Tuning a minibinder against a tRNA methyltransferase

The target is tRNA1(Val) (adenine(37)-N6)-methyltransferase from Chitinophagaceae.

Target sequence, possibly a single domain: MSNSYFRFKQFTVHQEKCAMKVSTDACIQGAWTDIPAGCDRVLDIGTGTGLLALMMAHKADVLVDALEIDEAACLQARENVAMSDRADKVRVLHVNARAYRGVTKYDLIITNPPFFNNSLLGETPQRNTARHTVTLSYTELFITIKENITDHGLVSILLPVDEFTRWQKLLDENNWQVIRKLNVHPSVGRSANRIVAMCSAGVGRQTITEELYIRKEGNVYTQEFCKLMSPHYLNI

Starting minibinder: MLTDEEREVLRAMREFRREYRAEREENGDPRSPEQAEGDFQQDLLYFAYDNFPEELREIAYELVRYGFDEALEELEAEE

Folding the sequences together gives this model.
């Protein structure tokens, strides 16, 4: 009963079959990510519960492909999609994103990766392979993105601040850029600990930087957090 | 059947959880239990990244991903 589901205004996410549960940071990513005008198709890499895929399908009239390598999580995401009123818009694929090449390209790719680069997995082939084979390196993730995105497509990615530095370096090395980012602070007076970024191919554009503070004095939500999340959260 | 490394990691993560929960209880928490649990899981993962050397971070990741509460129960049963 306890924490088996998360209810939003538009849909419910059951999560008992997923190792990683819904987080506020992922919800912020879904709410903050704008779907570009003319976007027809969205790719969600590592969908987990299906949260971001369902959020995208409710924000605009788009088709969403959602990739998940973990069988239990994939089943959970499919159940969440089937129970939603967007079952005809979201398709969950039980696939390894590392080699995924869609029949069509995507105008928006969204991903909230769990990224430890497990070097032991790459050097110790037969040990506990099921748990260690689900992790993508940033290089592998970037290759999948490049192979699946349209020429004008955008990428939404959520990362902790220190990992974002590594992602930024990878983008720079490949003539990609962060065009917009949101620094997420747990509260007023605290440094950002997460970044949501919109990225694209190309160079030379100034990054637009925004700030979001989740809580303020007295441990209550800020007005800007409530405004961002009110279309999605039931009781805010 | 916890290894020595798993015990070291779990003890540090248990202390993080204690402090995390005490702060929330003292100051109130506007989140539902579901939001709080998901956020804790994510914050615990990143605590491990910031506070452990590389070899222990992978252990921490597995513990968070495959059942942190269950692993703590094992630790406390041994203690």
């Amino acid at each position: 009963m306890s924490n088996s589901y998360f209810r939003f205004k538009q849909f419910t996410v059951h999560q008992e079959k997923c190792a990683m549960k819904v987080s506020t940071d992922a919800c912020i990513q879904g709410a903050w990510t704008d779907i570009p005008a003319g976007c027809d198709r969205v790719l969600d890499i590592g969908t987990g519960t299906g949260l971001l895929a369902l959020m995208m399908a409710h924000k605009a009239d788009v088709l969403v492909d959602a990739l998940e390598i973990d069988e239990a999580a994939c089943l959970q995401a499919r159940e969440n999609v089937a129970m939603s009123d967007r079952a005809d818009k979201v398709r969950v694929l039980h696939v390894n994103a590392r080699a995924y090449r869609g029949v069509t390209k995507y105008d928006l790719i969204i991903t909230n990766p769990p990224f430890f680069n497990n070097s032991l997995l790459g050097e110790t082939p037969q040990r506990n392979t099921a748990r260690h084979t689900v992790t993508l390196s940033y290089t592998e993730l970037f290759i999948t993105i490049k192979e699946n995105i349209t020429d004008h497509g955008l990428v939404s990615i959520l990362l902790p601040v220190d990992e974002f530095t590594r992602w930024q370096k990878l983008l720079d090395e490949n003539n990609w850029q962060v065009i917009r980012k949101l620094n997420v602070h747990p509260s007023v007076g605290r440094s950002a600990n997460r970044i949501v970024a919109m990225c694209s191919a190309g160079v030379g554009r100034q990054t637009i930087t925004e700030e979001l503070y989740i809580r303020k004095e007295g441990n209550v939500y800020t007005q800007e957090f409530c405004k961002l999340m009110s279309p999605h959260y039931l009781n805010i | 059947m916890l290894t020595d490394e798993e015990r070291e990691v779990l003890r540090a993560m248990r202390e993080f959880r204690r402090e995390y929960r005490a702060e929330r209880e003292e100051n109130g928490d506007p989140r539902s239990p579901e939001q709080a649990e998901g956020d804790f899981q994510q914050d615990l993962l990143y605590f491990a990244y910031d506070n452990f050397p590389e070899e222990l971070r992978e252990i921490a990741y597995e513990l968070v991903r495959y059942g942190f509460d269950e692993a703590l129960e094992e630790l406390e049963a041994e203690e």

Every structure and every effect on binding described here comes from computation, not from experiment.

1. The first mutant, D39S with Y49S, ranks far worse than the starting design, which remains the reference. On binder helix 2, Asp39 originally hydrogen-bonds to the backbone and side chain of target Thr24, while Tyr49 rests against target Phe116 and Glu163. Serine may be too short for either job, but the mutant cannot be placed reliably on the target, so the two losses cannot be separated.

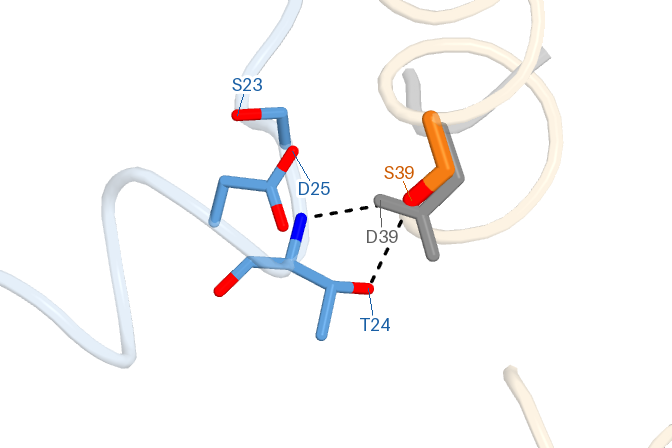
D39S near target Ser23, Thr24 and Asp25, with the old side chain gray, the new one orange and target residues blue. Each close-up shows one of several predicted models, with close polar atoms joined by dashes; the description keeps to bonds found in a majority of the models.

2. Q42N with E62R leaves the ranking essentially unchanged, and neither is kept. On helix 2, Asn42 turns glancing contacts into packing against target Ser23 and a hydrogen bond to target Asp25. On helix 3, Arg62 gives up the glutamate's hydrogen bond to target His132. Gains and losses may simply cancel.

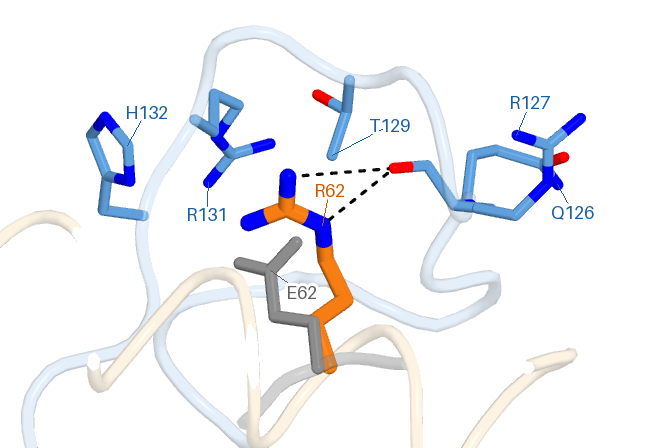
E62R with target Gln126, Arg131 and His132.

3. Y49K with R65L ranks better and becomes the reference. The binder shifts, and Lys49 trades the tyrosine's contact with target Phe116 for one with Phe115, adding a salt bridge to target Glu163. On helix 3, Leu65 settles against target Ala19, Met20 and Phe116, where arginine only grazed the first two. Either match could explain the gain: a positive charge beside an acid, or a nonpolar side chain on a nonpolar patch.

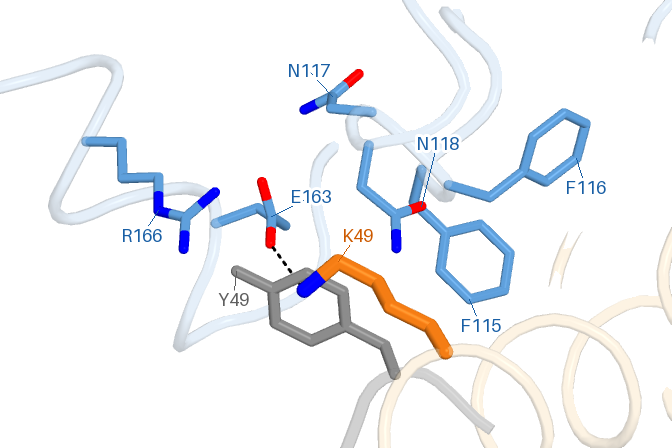
Y49K with target Phe115, Phe116 and Glu163.

4. For K49R with Y61K, the predicted effect is negative. Arg49 forms salt bridges with both target Asp162 and Glu163, but moves from target Phe115 to Phe116. Lys61, on helix 3, still touches Phe116, though without an aromatic ring. Binder Glu23 also loses its salt bridge to target Arg190. The added charge pair apparently fails to offset these changes.

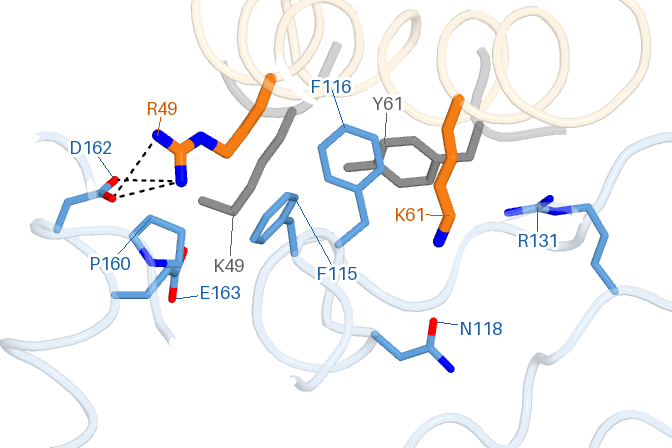
K49R and Y61K with target Phe115, Phe116, Asp162 and Glu163.

5. E58P with E62F, both on helix 3, ranks level with the reference and is set aside. Position 58 has no lasting target contact as either residue. Phe62 lies against target Arg131 where glutamate formed a salt bridge, and binder Tyr66 joins it. Aromatic rings pack well on arginine, which may compensate for the lost pairing.

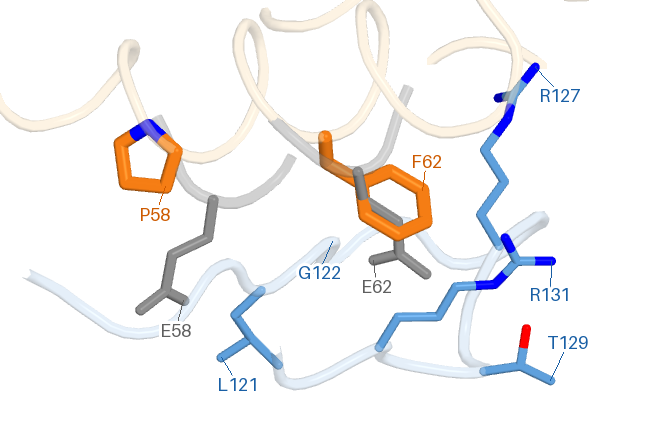
E62F and E58P with target Leu121, Arg127 and Arg131.

6. Q35W with E37I, on helix 2, is expected to reduce affinity. Gln35 sits against target Phe6 and Tyr233, whereas tryptophan finds no stable partner, perhaps because it is too bulky. Ile37 picks up target Ser2, but the binder moves, separating its Pro30 from target Tyr221 and its Tyr46 from target Phe115.

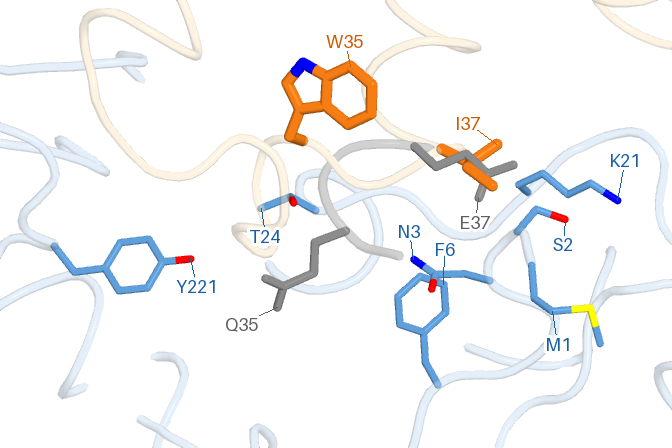
E37I and Q35W with target Ser2, Phe6 and Tyr221.

7. The predicted effect of E37L with D43E is neutral, so the reference stands. On helix 2, Leu37 leans on target Asn3, which glutamate only brushed. Glu43 keeps the aspartate's charge but loses its salt bridge to target Arg194, suggesting that side-chain length matters for this pairing. A new bridge from binder Glu6 to target Arg127 may help balance the loss.

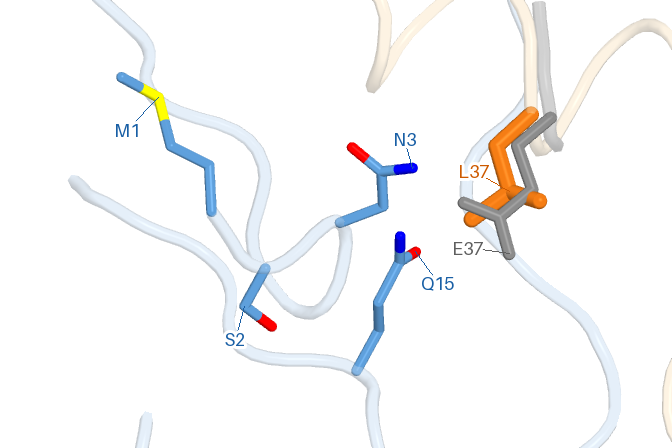
E37L with target Met1, Ser2 and Asn3.

8. Q41N with K49R ranks far worse. Gln41, on helix 2, hydrogen-bonds to the target backbone at Ala19 and Lys21, while the shorter asparagine reaches only Ala19. Arg49 again pairs with target Asp162 and Glu163, but the binder shifts, and both Arg49 and binder Tyr46 lose target Phe115. Arginine at 49 looks unfavorable, although it has had a companion mutation each time.

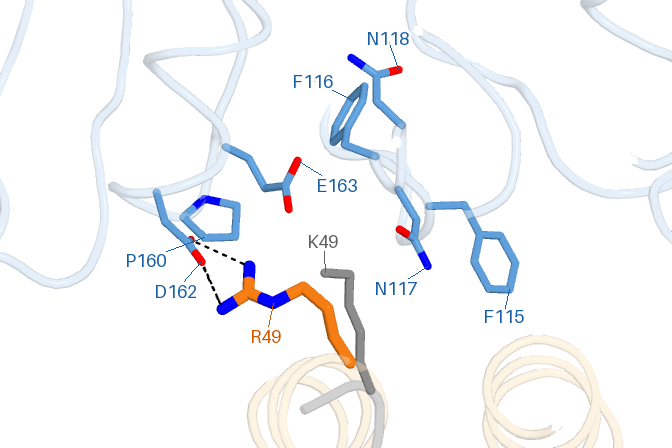
K49R with target Phe115, Asp162 and Glu163.

9. Together, G28S, E62I and L65M are expected to hurt. Loop residue 28 keeps its backbone hydrogen bond to target Asn219. Ile62 exchanges the salt bridge with target Arg131 for contact with Pro125, and Met65 holds target Ala19 and Met20 but loses Phe116. Since mutant 5 tolerates losing that bridge, the methionine is a plausible cause, though binder Glu23 also parts from target Arg190.

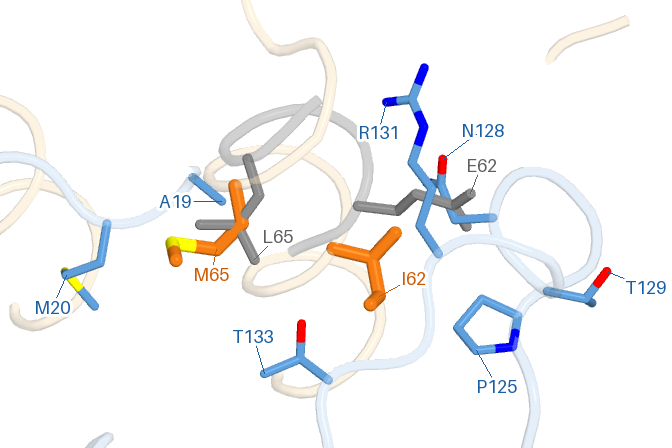
L65M and E62I with target Ala19, Met20, Pro125 and Arg131.

10. The mutant carrying E34R, E58D and Y66K ranks worse. On helix 2, Arg34 keeps target Asn3 and adds Tyr5 and Phe6, while Asp58 gains a hydrogen bond to the backbone of target Thr133. However, the binder repositions: residue 66, on helix 3, leaves target Ala19 for Leu121, binder Tyr46 loses target Phe115, and binder Asp50 approaches the like-charged target Glu163. The new contacts seem not to repay that disturbance.

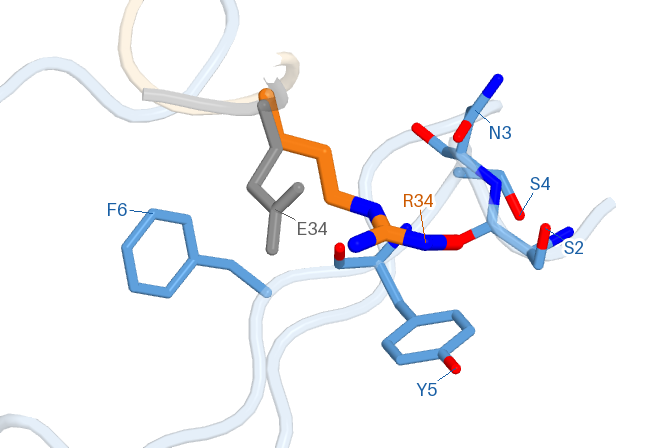
E34R with target Asn3, Tyr5 and Phe6.

11. A36I with G67S is expected to enhance affinity, and this mutant becomes the reference. Neither position 36 on helix 2 nor position 67 in a loop touches the target consistently, before or after. The contacts do not explain the gain.

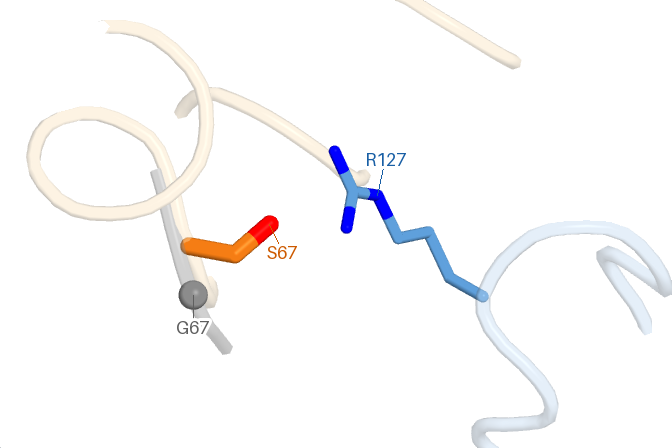
G67S with target Arg127.

12. Y61R with Y66N has a negative predicted effect. Arg61 stays against target Phe116, but Asn66 loses the tyrosine's contact with target Ala19, and binder Leu65 slips off Phe116. Together with mutant 4, this suggests that tyrosines suit this nonpolar surface better than charged or small polar residues, though neither position is tested alone.

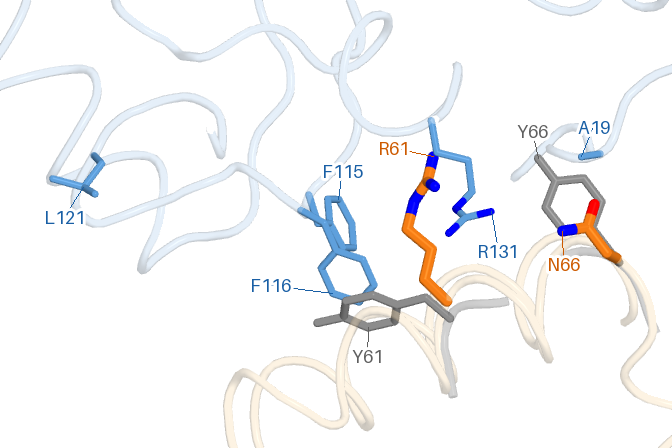
Y61R and Y66N with target Ala19, Phe116 and Arg131.

13. Combining R31K, L45I and L65I is expected to hurt greatly. Loop residue 31 stays positive and close to target Arg215. On helix 2, Leu45 touches target Met20, Phe115 and Phe116, whereas Ile45 keeps only Phe115 and adds Pro160. Ile65 abandons the leucine's patch for target Pro114. The binder shifts, and its Tyr46 and Lys49 both lose Phe115. Isoleucine branches nearer the backbone than leucine, so shape probably matters here as well as hydrophobicity.

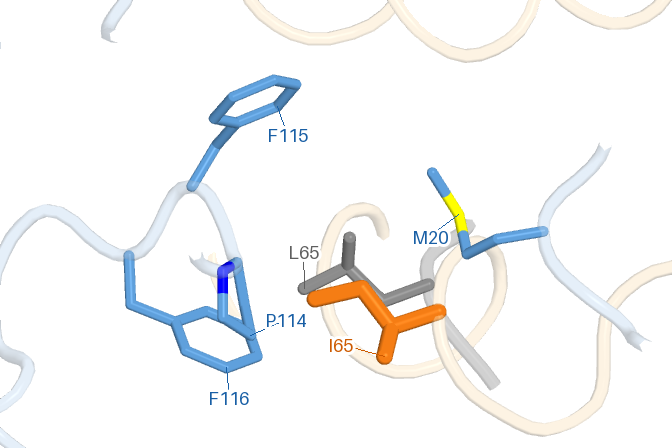
L65I with target Met20, Pro114, Phe115 and Phe116, the old binder overlaid on the new pose.

14. With M13L, R17K and S32T, the binder ranks better and becomes the reference. Positions 13 and 17 on helix 1 and position 32 in a loop have no persistent target contact in either form. Elsewhere, binder Glu34 gains target Phe6 and binder Glu37 hydrogen-bonds to target Ser2, while binder Gln41 stops packing against target Lys21. The benefit is presumably indirect and cannot be assigned to one mutation.

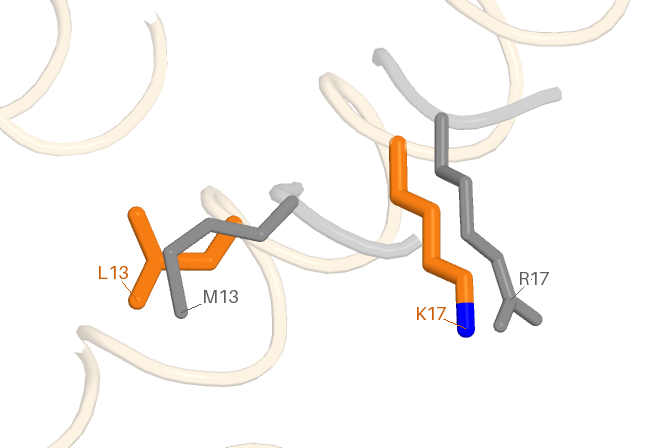
M13L and R17K, with no target residue near enough to draw.

15. E6Q, L65R and S67D together are expected to reduce affinity sharply. Position 6 on helix 1 and loop position 67 make no regular target contact before or after. Arg65 retains target Ala19 and Met20 but loses Phe116, and it brings a charge to a nonpolar patch. That makes it the likeliest cause, consistent with the reverse mutation in mutant 3.

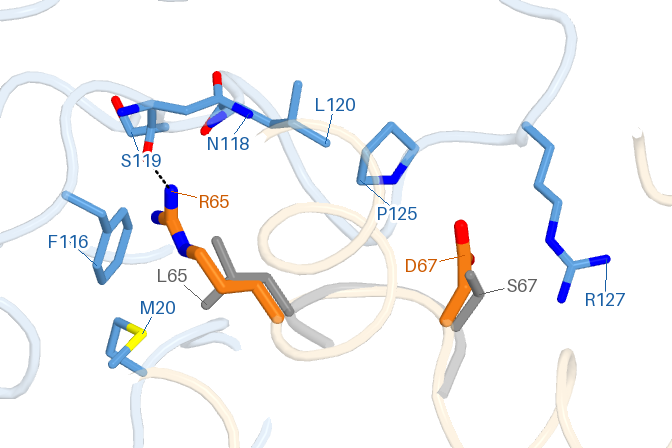
L65R and S67D with target Met20, Phe116 and Arg127.

The best design is mutant 14, which carries M13L, R17K, S32T, A36I, Y49K, R65L and G67S. It ranks far better than the start, and its interface is predicted with confidence.

Final sequence: MLTDEEREVLRALREFKREYRAEREENGDPRTPEQIEGDFQQDLLYFAKDNFPEELREIAYELVLYSFDEALEELEAEE

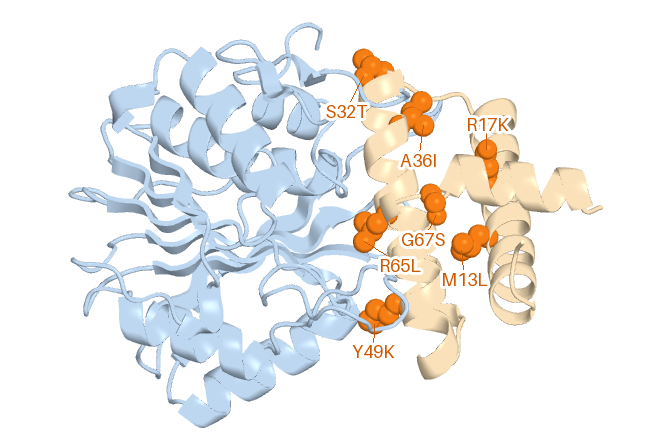
The final complex, with the target pale blue, the binder pale orange and side chains that differ from the start as orange spheres.

The predictions favor a binder that covers target Phe115, Phe116, Ala19 and Met20 with well-fitted nonpolar side chains: leucines at 45 and 65 and tyrosines at 46, 61 and 66. Every mutant that loses the contact from binder 46 to Phe115, or from binder 65 to Phe116, ranks worse. Lysine appears to suit position 49, where it touches Phe115 while pairing with target Asp162 and Glu163.

Around this core, the favored design keeps binder Asp39 bonded to target Thr24, Gln41 reaching the target backbone, and Gln35 against target Phe6 and Tyr233. Binder positions 43 and 62 seem more forgiving. Because mutations always come in groups, the warnings are inferences: the predictions lean against shortening 39 or 41, tryptophan at 35, isoleucine at 45, serine or arginine at 49, positive charge at 61, lysine or asparagine at 66, and methionine, isoleucine or arginine at 65.